Mutating a minibinder against a folate pathway kinase

The target is 2-amino-4-hydroxy-6-hydroxymethyldihydropteridine pyrophosphokinase from a Planctomycetota bacterium.

Target sequence: MSERVTAAIAVGSNLGDRERNLKRAQSLLEKTSGVVLLRRSSWHETEPVGGPSDQGPFLNGVFLVETTLAAEALLQELQRIETKLGRERANELHHGPRAMDLDLLWHGTTSSATPDLTLPHHGLEERRFVLAPLAEILPEHLLPGCGRSVRERLEQLEATALS

Starting binder: QKSEEEAEEIMYLILQMAKINAYSPVGSPEWEEAEELMRKAYEYVKSLPEEEQEKAIEAYSGSDLTKITEEEAEKFKKELEEFLKKNQ

Here is the predicted structure of the unmutated complex.
């Protein structure tokens, strides 16, 4: 009776063994009850603009999943994964970039504008580090806000950055 | 209007191709075929008067990508291919 939807999740890491962190996040997501991983992008390296002197570049990616979890429940599972992987690195004792970020980009056709959950994610259509990996796996998917495909929106942002 | 209904029909078919892509390995023959069809169809929609394309795109933007059957995928692929051939 549970309705299945697709959901997209942005993932990023800029601390430690970034690739290992991302693969660990993928493994934990795959083990989450009610979640089936459909696709993941390759890892895309992103240089921070003005780059903080004590931080390396990010590796970013996107997971596409099928889920029976409600949007709030899926978000809670993503936060659990972030906490688990962040806790494993807590002994570093330095303020700095987090080891792992997981952001829910969309969940079916769910629309939410609460402080705890904004869907579609406010950065979905504005961030190259989200759109580039998404374009790898779903280039022609139509974004909910701008009415452009992922590929077109990415091209638009890249053209604006050059002017 | 006739072109408005046509634009909505094509956008529906584009959505069905996007569902194939969501469930096909990236770079597989099935994924590449669906991607190519969507690009061609999208170019056609973009050739229509701006108001008609905007209405059709908005109707299907942000739609869910739940799985369709292999039979449905083949049917929708053929419909889109026939449309694109007719409108060259």
């Amino acid at each position: 009776m549970s309705e299945r939807v697709t959901a997209a999740i942005a993932v990023g890491s800029n601390l430690g063994d970034r690739e290992r962190n991302l693969k660990r996040a993928q493994s934990l997501l795959e083990k989450t009850s009610g979640v089936v991983l459909l696709r993941r992008s390759s890892w895309h390296e992103t240089e921070p603009v003005g780059g903080p002197s004590d931080q390396g570049p990010f590796l970013n990616g996107v997971f596409l999943v099928e889920t029976t979890l409600a949007a709030e429940a899926l978000l809670q599972e993503l936060q659990r994964i972030e906490t688990k992987l962040g806790r494993e690195r807590a002994n570093e004792l330095h303020h700095g970039p987090r080891a792992m970020d997981l952001d829910l980009l969309w969940h079916g056709t769910t629309s939410s504008a609460t402080p705890d959950l904004t869907l579609p994610h406010h950065g979905l259509e504005e961030r190259r580090f989200v759109l580039a990996p998404l374009a790898e796996i779903l280039p022609e998917h139509l974004l909910p806000g701008c009415g452009r495909s992922v590929r077109e929106r990415l091209e638009q942002l890249e053209a604006t950055a050059l002017s | 209007q006739k072109s408005e209904e046509e634009a909505e029909e094509i956008m529906y078919l584009i959505l069905q191709m996007a569902k194939i892509n969501a469930y096909s390995p990236v770079g597989s023959p099935e994924w590449e075929e669906a991607e190519e069809l969507m690009r061609k169809a999208y170019e056609y929609v973009k050739s229509l008067p701006e108001e008609e394309q905007e209405k059709a795109i908005e109707a299907y933007s942000g739609s869910d990508l739940t799985k369709i059957t292999e039979e449905e995928a083949e049917k929708f692929k053929k419909e889109l291919e026939e449309f694109l051939k007719k409108n060259q």

All structures and binding effects described here are computed, with none measured in the lab.

1. What does S61->M do in the binder's third helix? Computed binding goes up sharply over the starting design. Serine only grazes the target's L142, L143, P144 and G147, whereas methionine settles against L142 and P144, probably burying more of this greasy loop. The mutant becomes the template, the best design so far, on which further mutations are made.

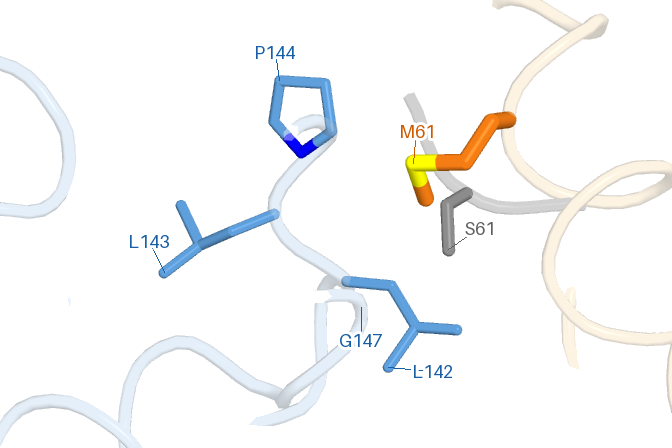
S61->M beside target L142, L143, P144 and G147, with the old side chain gray, the new one orange and target residues blue. In every panel, a dashed line is a polar contact in that particular model; the text follows the consensus of the predictions, so the two can differ.

2. How does N21->E fare in the first helix? It outperforms the template in silico and replaces it. Asparagine hardly reaches target I137 and L138, but the longer glutamate lies against L138 and hydrogen-bonds to the backbone of E140. Binder Y60 also gains a hydrogen bond to the target's L142 backbone.

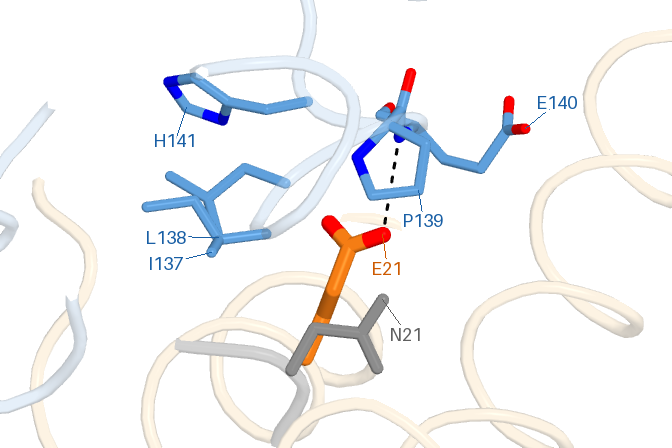
N21->E with target residues I137 through H141.

3. Does K67->R, in a binder loop, make a difference? The prediction is about level, so the template stays. Lysine has no lasting contact with the target, and arginine merely brushes its L38. Hydrogen bonds come and go elsewhere, with no apparent net benefit.

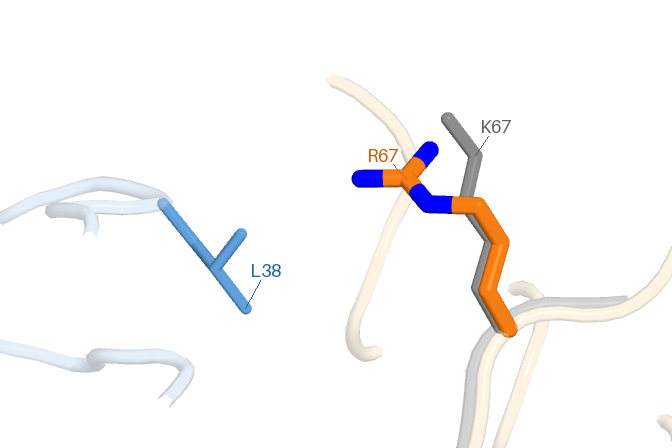
K67->R near target L38.

4. What about V26->A, in the loop after the first helix? This mutant comes out behind in the prediction and is dropped. Both side chains rest on target I137, but alanine presumably covers less of that hydrophobic surface. New contacts from binder T66 to target R4 and V5 do not make up the difference.

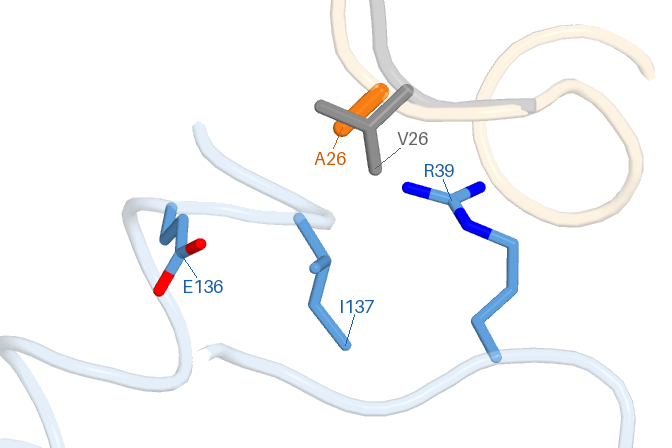
V26->A with target R39, E136 and I137.

5. What happens when the second helix's Y42->W is paired with M61->Q? Computed binding goes down, and neither is kept. Tryptophan retains tyrosine's hydrogen bond to the target's E140 backbone and its contact with L142, but stops packing against E140. Glutamine hydrogen-bonds to the P144 backbone while giving up methionine's contacts with L142 and L143. Either loss of packing could be responsible.

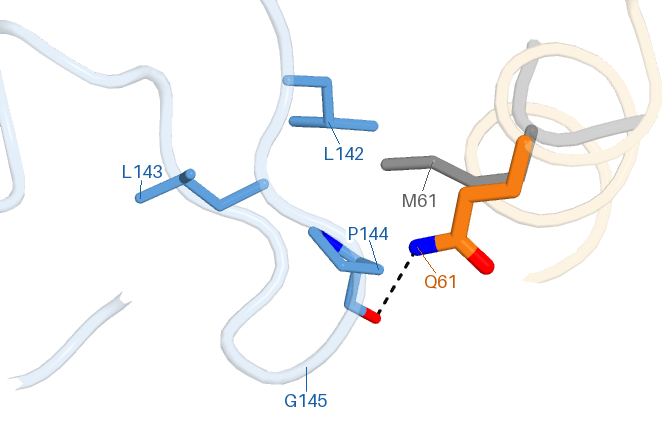
M61->Q beside target residues L142 through G145.

6. How does the first helix respond to A22->R? The mutant underperforms badly in silico and is discarded. Alanine sits just within reach of target L38, R39, L64 and L138, while arginine yields no reliable model of the complex. A long, charged side chain may crowd this mostly hydrophobic spot.

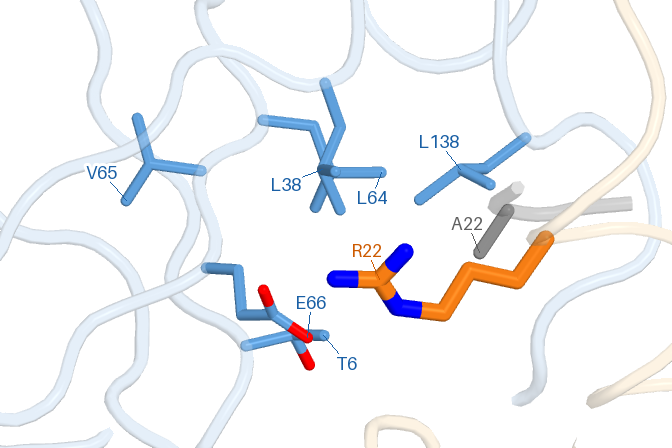
A22->R laid onto the template's pose, near target L38, L64, E66 and L138.

7. What comes of combining E21->S with Y60->P? The pair falls far behind in the prediction, with no dependable binding pose, and is rejected. Serine is probably too short to reach the target's E140 backbone. Proline removes the ring that lies against target H141 and L142, and may also distort the third helix. Their effects cannot be separated.

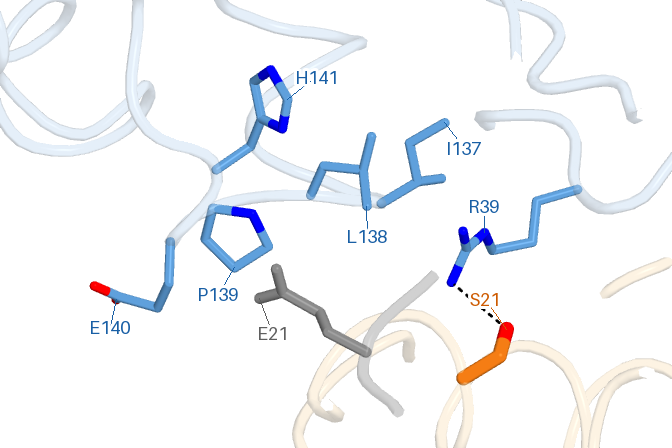
E21->S with target R39 and I137 through H141.

8. How does A22->L compare with the template? Computed binding drops steeply, and alanine stays. As with arginine, the binder cannot be placed with confidence. Leucine would suit the target's nearby L38, L64 and L138 chemically, which suggests that the problem is lack of room.

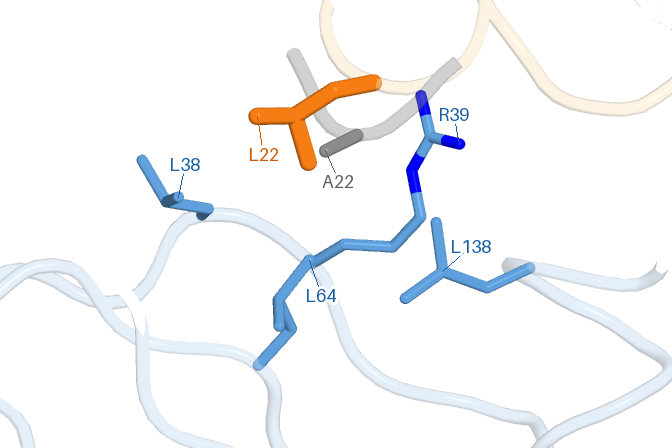
A22->L among target L38, R39, L64 and L138.

9. What do Y23->W and Y60->V do together? They underperform by a wide margin in silico, leaving the pose uncertain and the template unchanged. Binder Y23, in the first helix, lies on target T6 and L38 and hydrogen-bonds to E66, a fit that tryptophan may not reproduce. Valine lacks the ring and hydroxyl that Y60 offers target H141 and L142. Either mutation could do the damage.

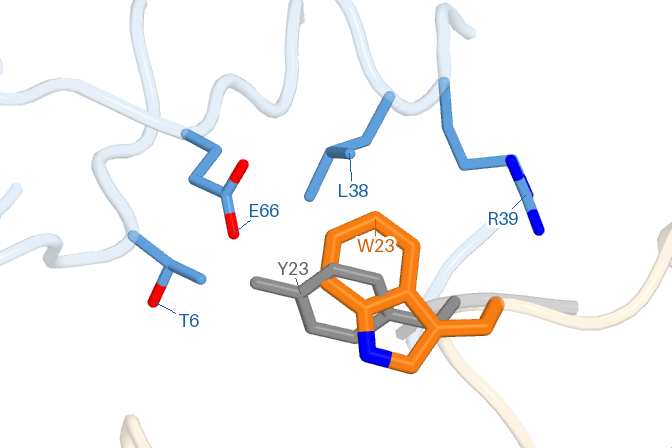
Y23->W laid onto the template's pose, with target T6, L38, R39 and E66.

10. What is the effect of Y60->F on its own? It comes out far behind in the prediction and is not kept. Tyrosine packs against target H141 and L142 and hydrogen-bonds to both, the latter through its backbone. Phenylalanine lacks only the hydroxyl, yet no trustworthy pose emerges, so that group's hydrogen bonding appears central.

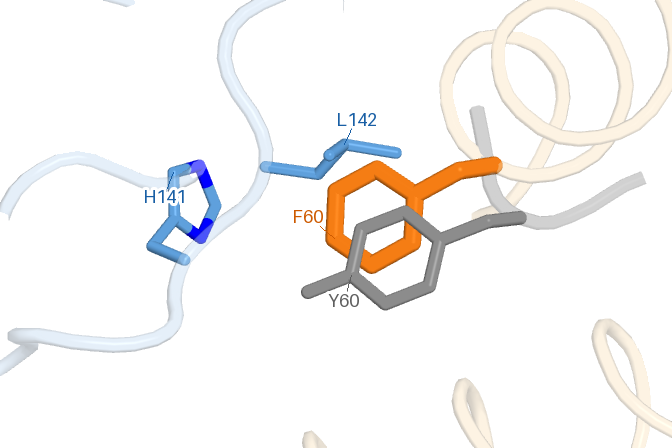
Y60->F beside target H141 and L142.

11. Does E21->D change the picture? Computed binding goes down sharply, so glutamate remains. Aspartate forms a salt bridge with target R39, but abandons L138 and the E140 backbone. Binder Y23 and Y60 also lose hydrogen bonds, to target R39 and L142 respectively. With the charge unchanged, reach seems to be what matters.

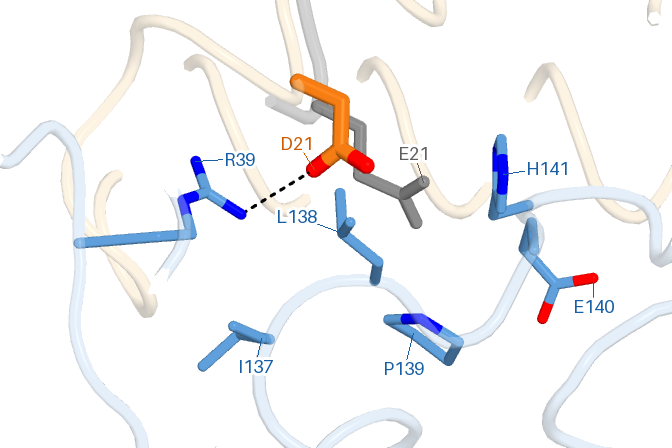
E21->D with target R39 and I137 through H141.

12. And Y42->W alongside the loop mutation L65->F? This mutant heavily underperforms in silico and is set aside. Phenylalanine touches target T6 and H141, just as leucine does. Tryptophan again stops packing against target E140, as does binder E35, and Y60 loses its hydrogen bond to the target's L142 backbone. The larger rings may disturb the fit, but neither is tested alone.

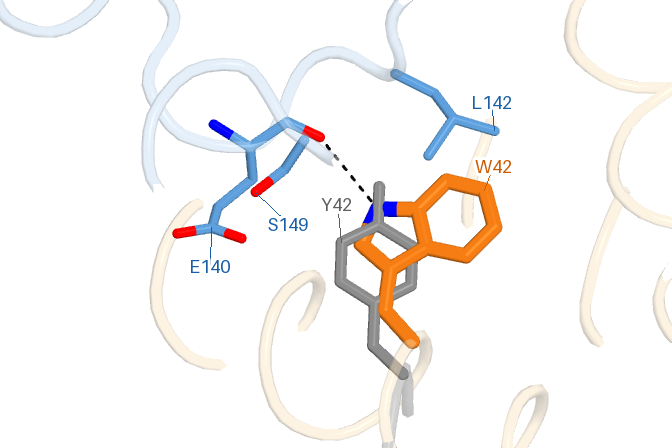
Y42->W with target E140, L142 and S149.

13. Where does Y60->H land? It comes out behind in the prediction, and tyrosine stays. Histidine still rests on target L142, but loses the contact with H141 and the hydrogen bonds to both. Although polar, it is probably too short to reach where the tyrosine hydroxyl does.

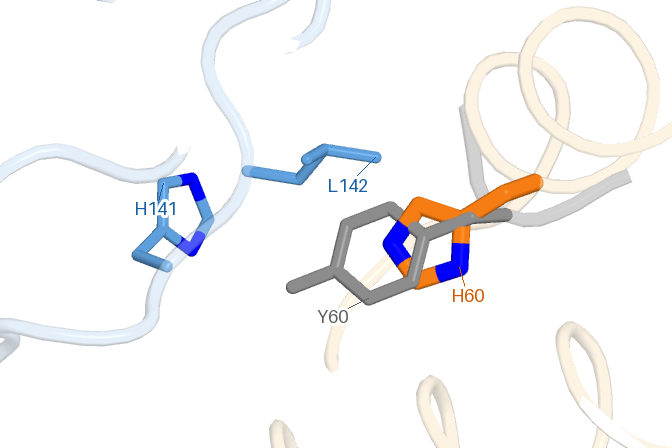
Y60->H beside target H141 and L142.

14. What do E35->N and K46->R bring to the second helix? Computed binding goes up, and both enter the template. Asparagine stays against target E140 without glutamate's like charge, though it loses contact with P139. Arginine keeps lysine's salt bridge to target E152 and adds a hydrogen bond to the G147 backbone, despite lying near the positive R148. Less repulsion, the new bond or both could explain the gain.

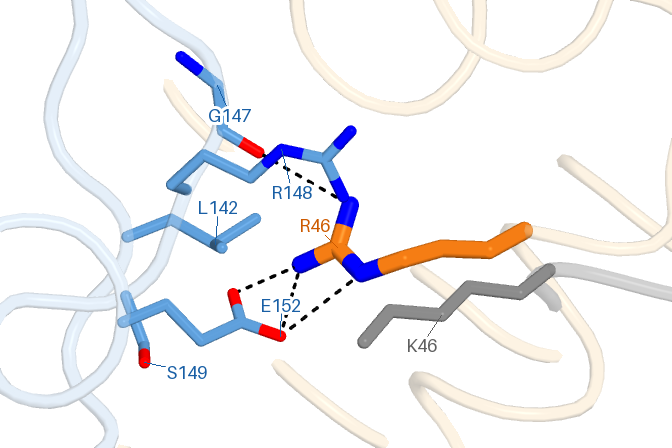
K46->R with target L142, G147, R148, S149 and E152.

15. How do M38->R and R39->K perform in the same helix? They fall far behind in the prediction, with no convincing pose, and are dropped. In the template, both residues lie against target E140, and binder R39 forms a salt bridge with it. The mutant may disrupt that packing or add unwelcome positive charge near target R151, but the culprit is unclear.

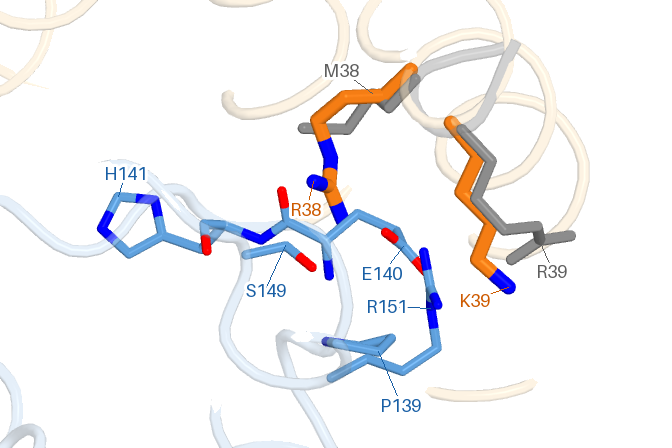
M38->R and R39->K laid onto the template's pose, near target P139, E140, H141 and R151.

16. Does G62->Q matter in the third helix? Computed binding is essentially unchanged, and the template stands. Glycine and glutamine both just skim target T109, so the added side chain seems to contribute little. At target T6, binder L65 gains packing while D64 loses a hydrogen bond.

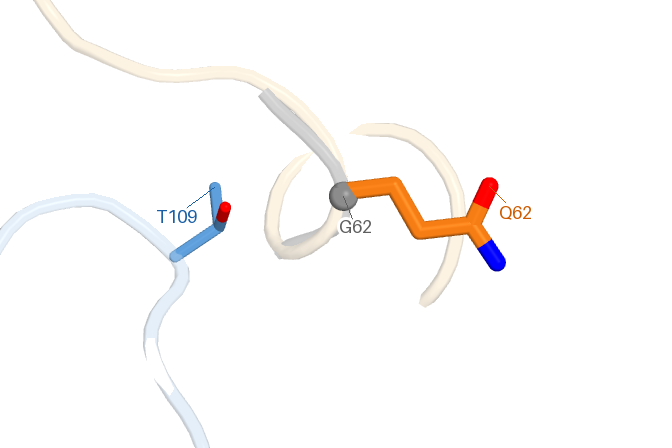
G62->Q near target T109.

17. What happens when A22->R is joined by Y42->D? The mutant underperforms severely in silico and is rejected. Arginine now packs against target L64 and L138 and hydrogen-bonds to H141, but binder E21 loses its hold on E140 and H141, consistent with crowding. Aspartate gives up tyrosine's contacts with target E140 and L142 and puts a negative charge near E152. Both mutations may contribute.

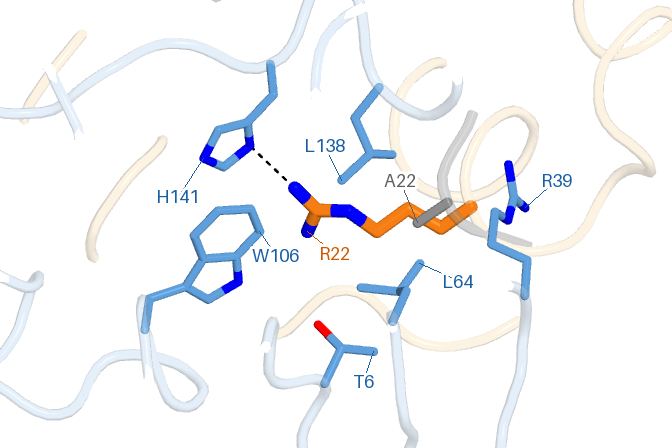
A22->R with target T6, R39, L64, W106, L138 and H141.

18. What about M38->R with Y42->A? Computed binding plunges, the pose cannot be pinned down, and neither is kept. Arginine replaces the methionine resting on target E140, while alanine removes the ring that covers E140 and L142. The pair probably strips packing from this loop, though each mutation's share is unknown.

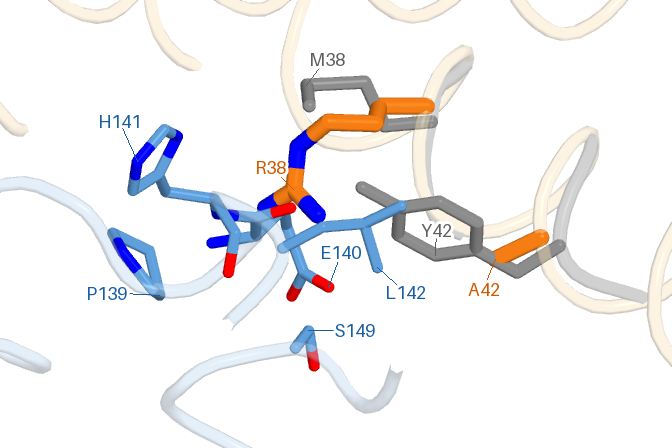
M38->R and Y42->A laid onto the template's pose, near target P139 through L142 and S149.

The best design overall is mutant 14, carrying N21->E, E35->N, K46->R and S61->M. It comes out far ahead of the start in the prediction, with a confidently modelled interface.

Final binder: QKSEEEAEEIMYLILQMAKIEAYSPVGSPEWEEANELMRKAYEYVRSLPEEEQEKAIEAYMGSDLTKITEEEAEKFKKELEEFLKKNQ

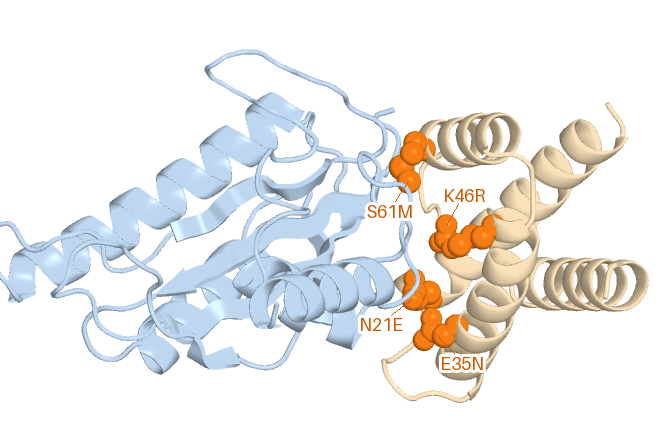
The final complex, with the target pale blue, the binder pale orange and side chains that differ from the start as orange spheres.

The predictions favor a binder that grips the target's L138 to P144 loop with both hydrophobic packing and hydrogen bonds to its backbone. On the binder, that means a long nonpolar methionine at 61, a glutamate at 21 that reaches the backbone, and a tyrosine at 60 with its hydroxyl intact. Valine at 26 covers target I137, and N35 with R46 is favored as a pair, facing target E140 and E152 respectively.

Binder Y23, M38, R39, Y42 and L65 look worth keeping, although they are only mutated in combination. W31 against target I137 and P139, and D64 against V5 and T6, also support the modelled interface but go untested. The predictions argue against bulk at 22, shorter side chains at 21 and 26, and even close substitutes for Y60, while the mutations tried at 62 and 67 make little difference.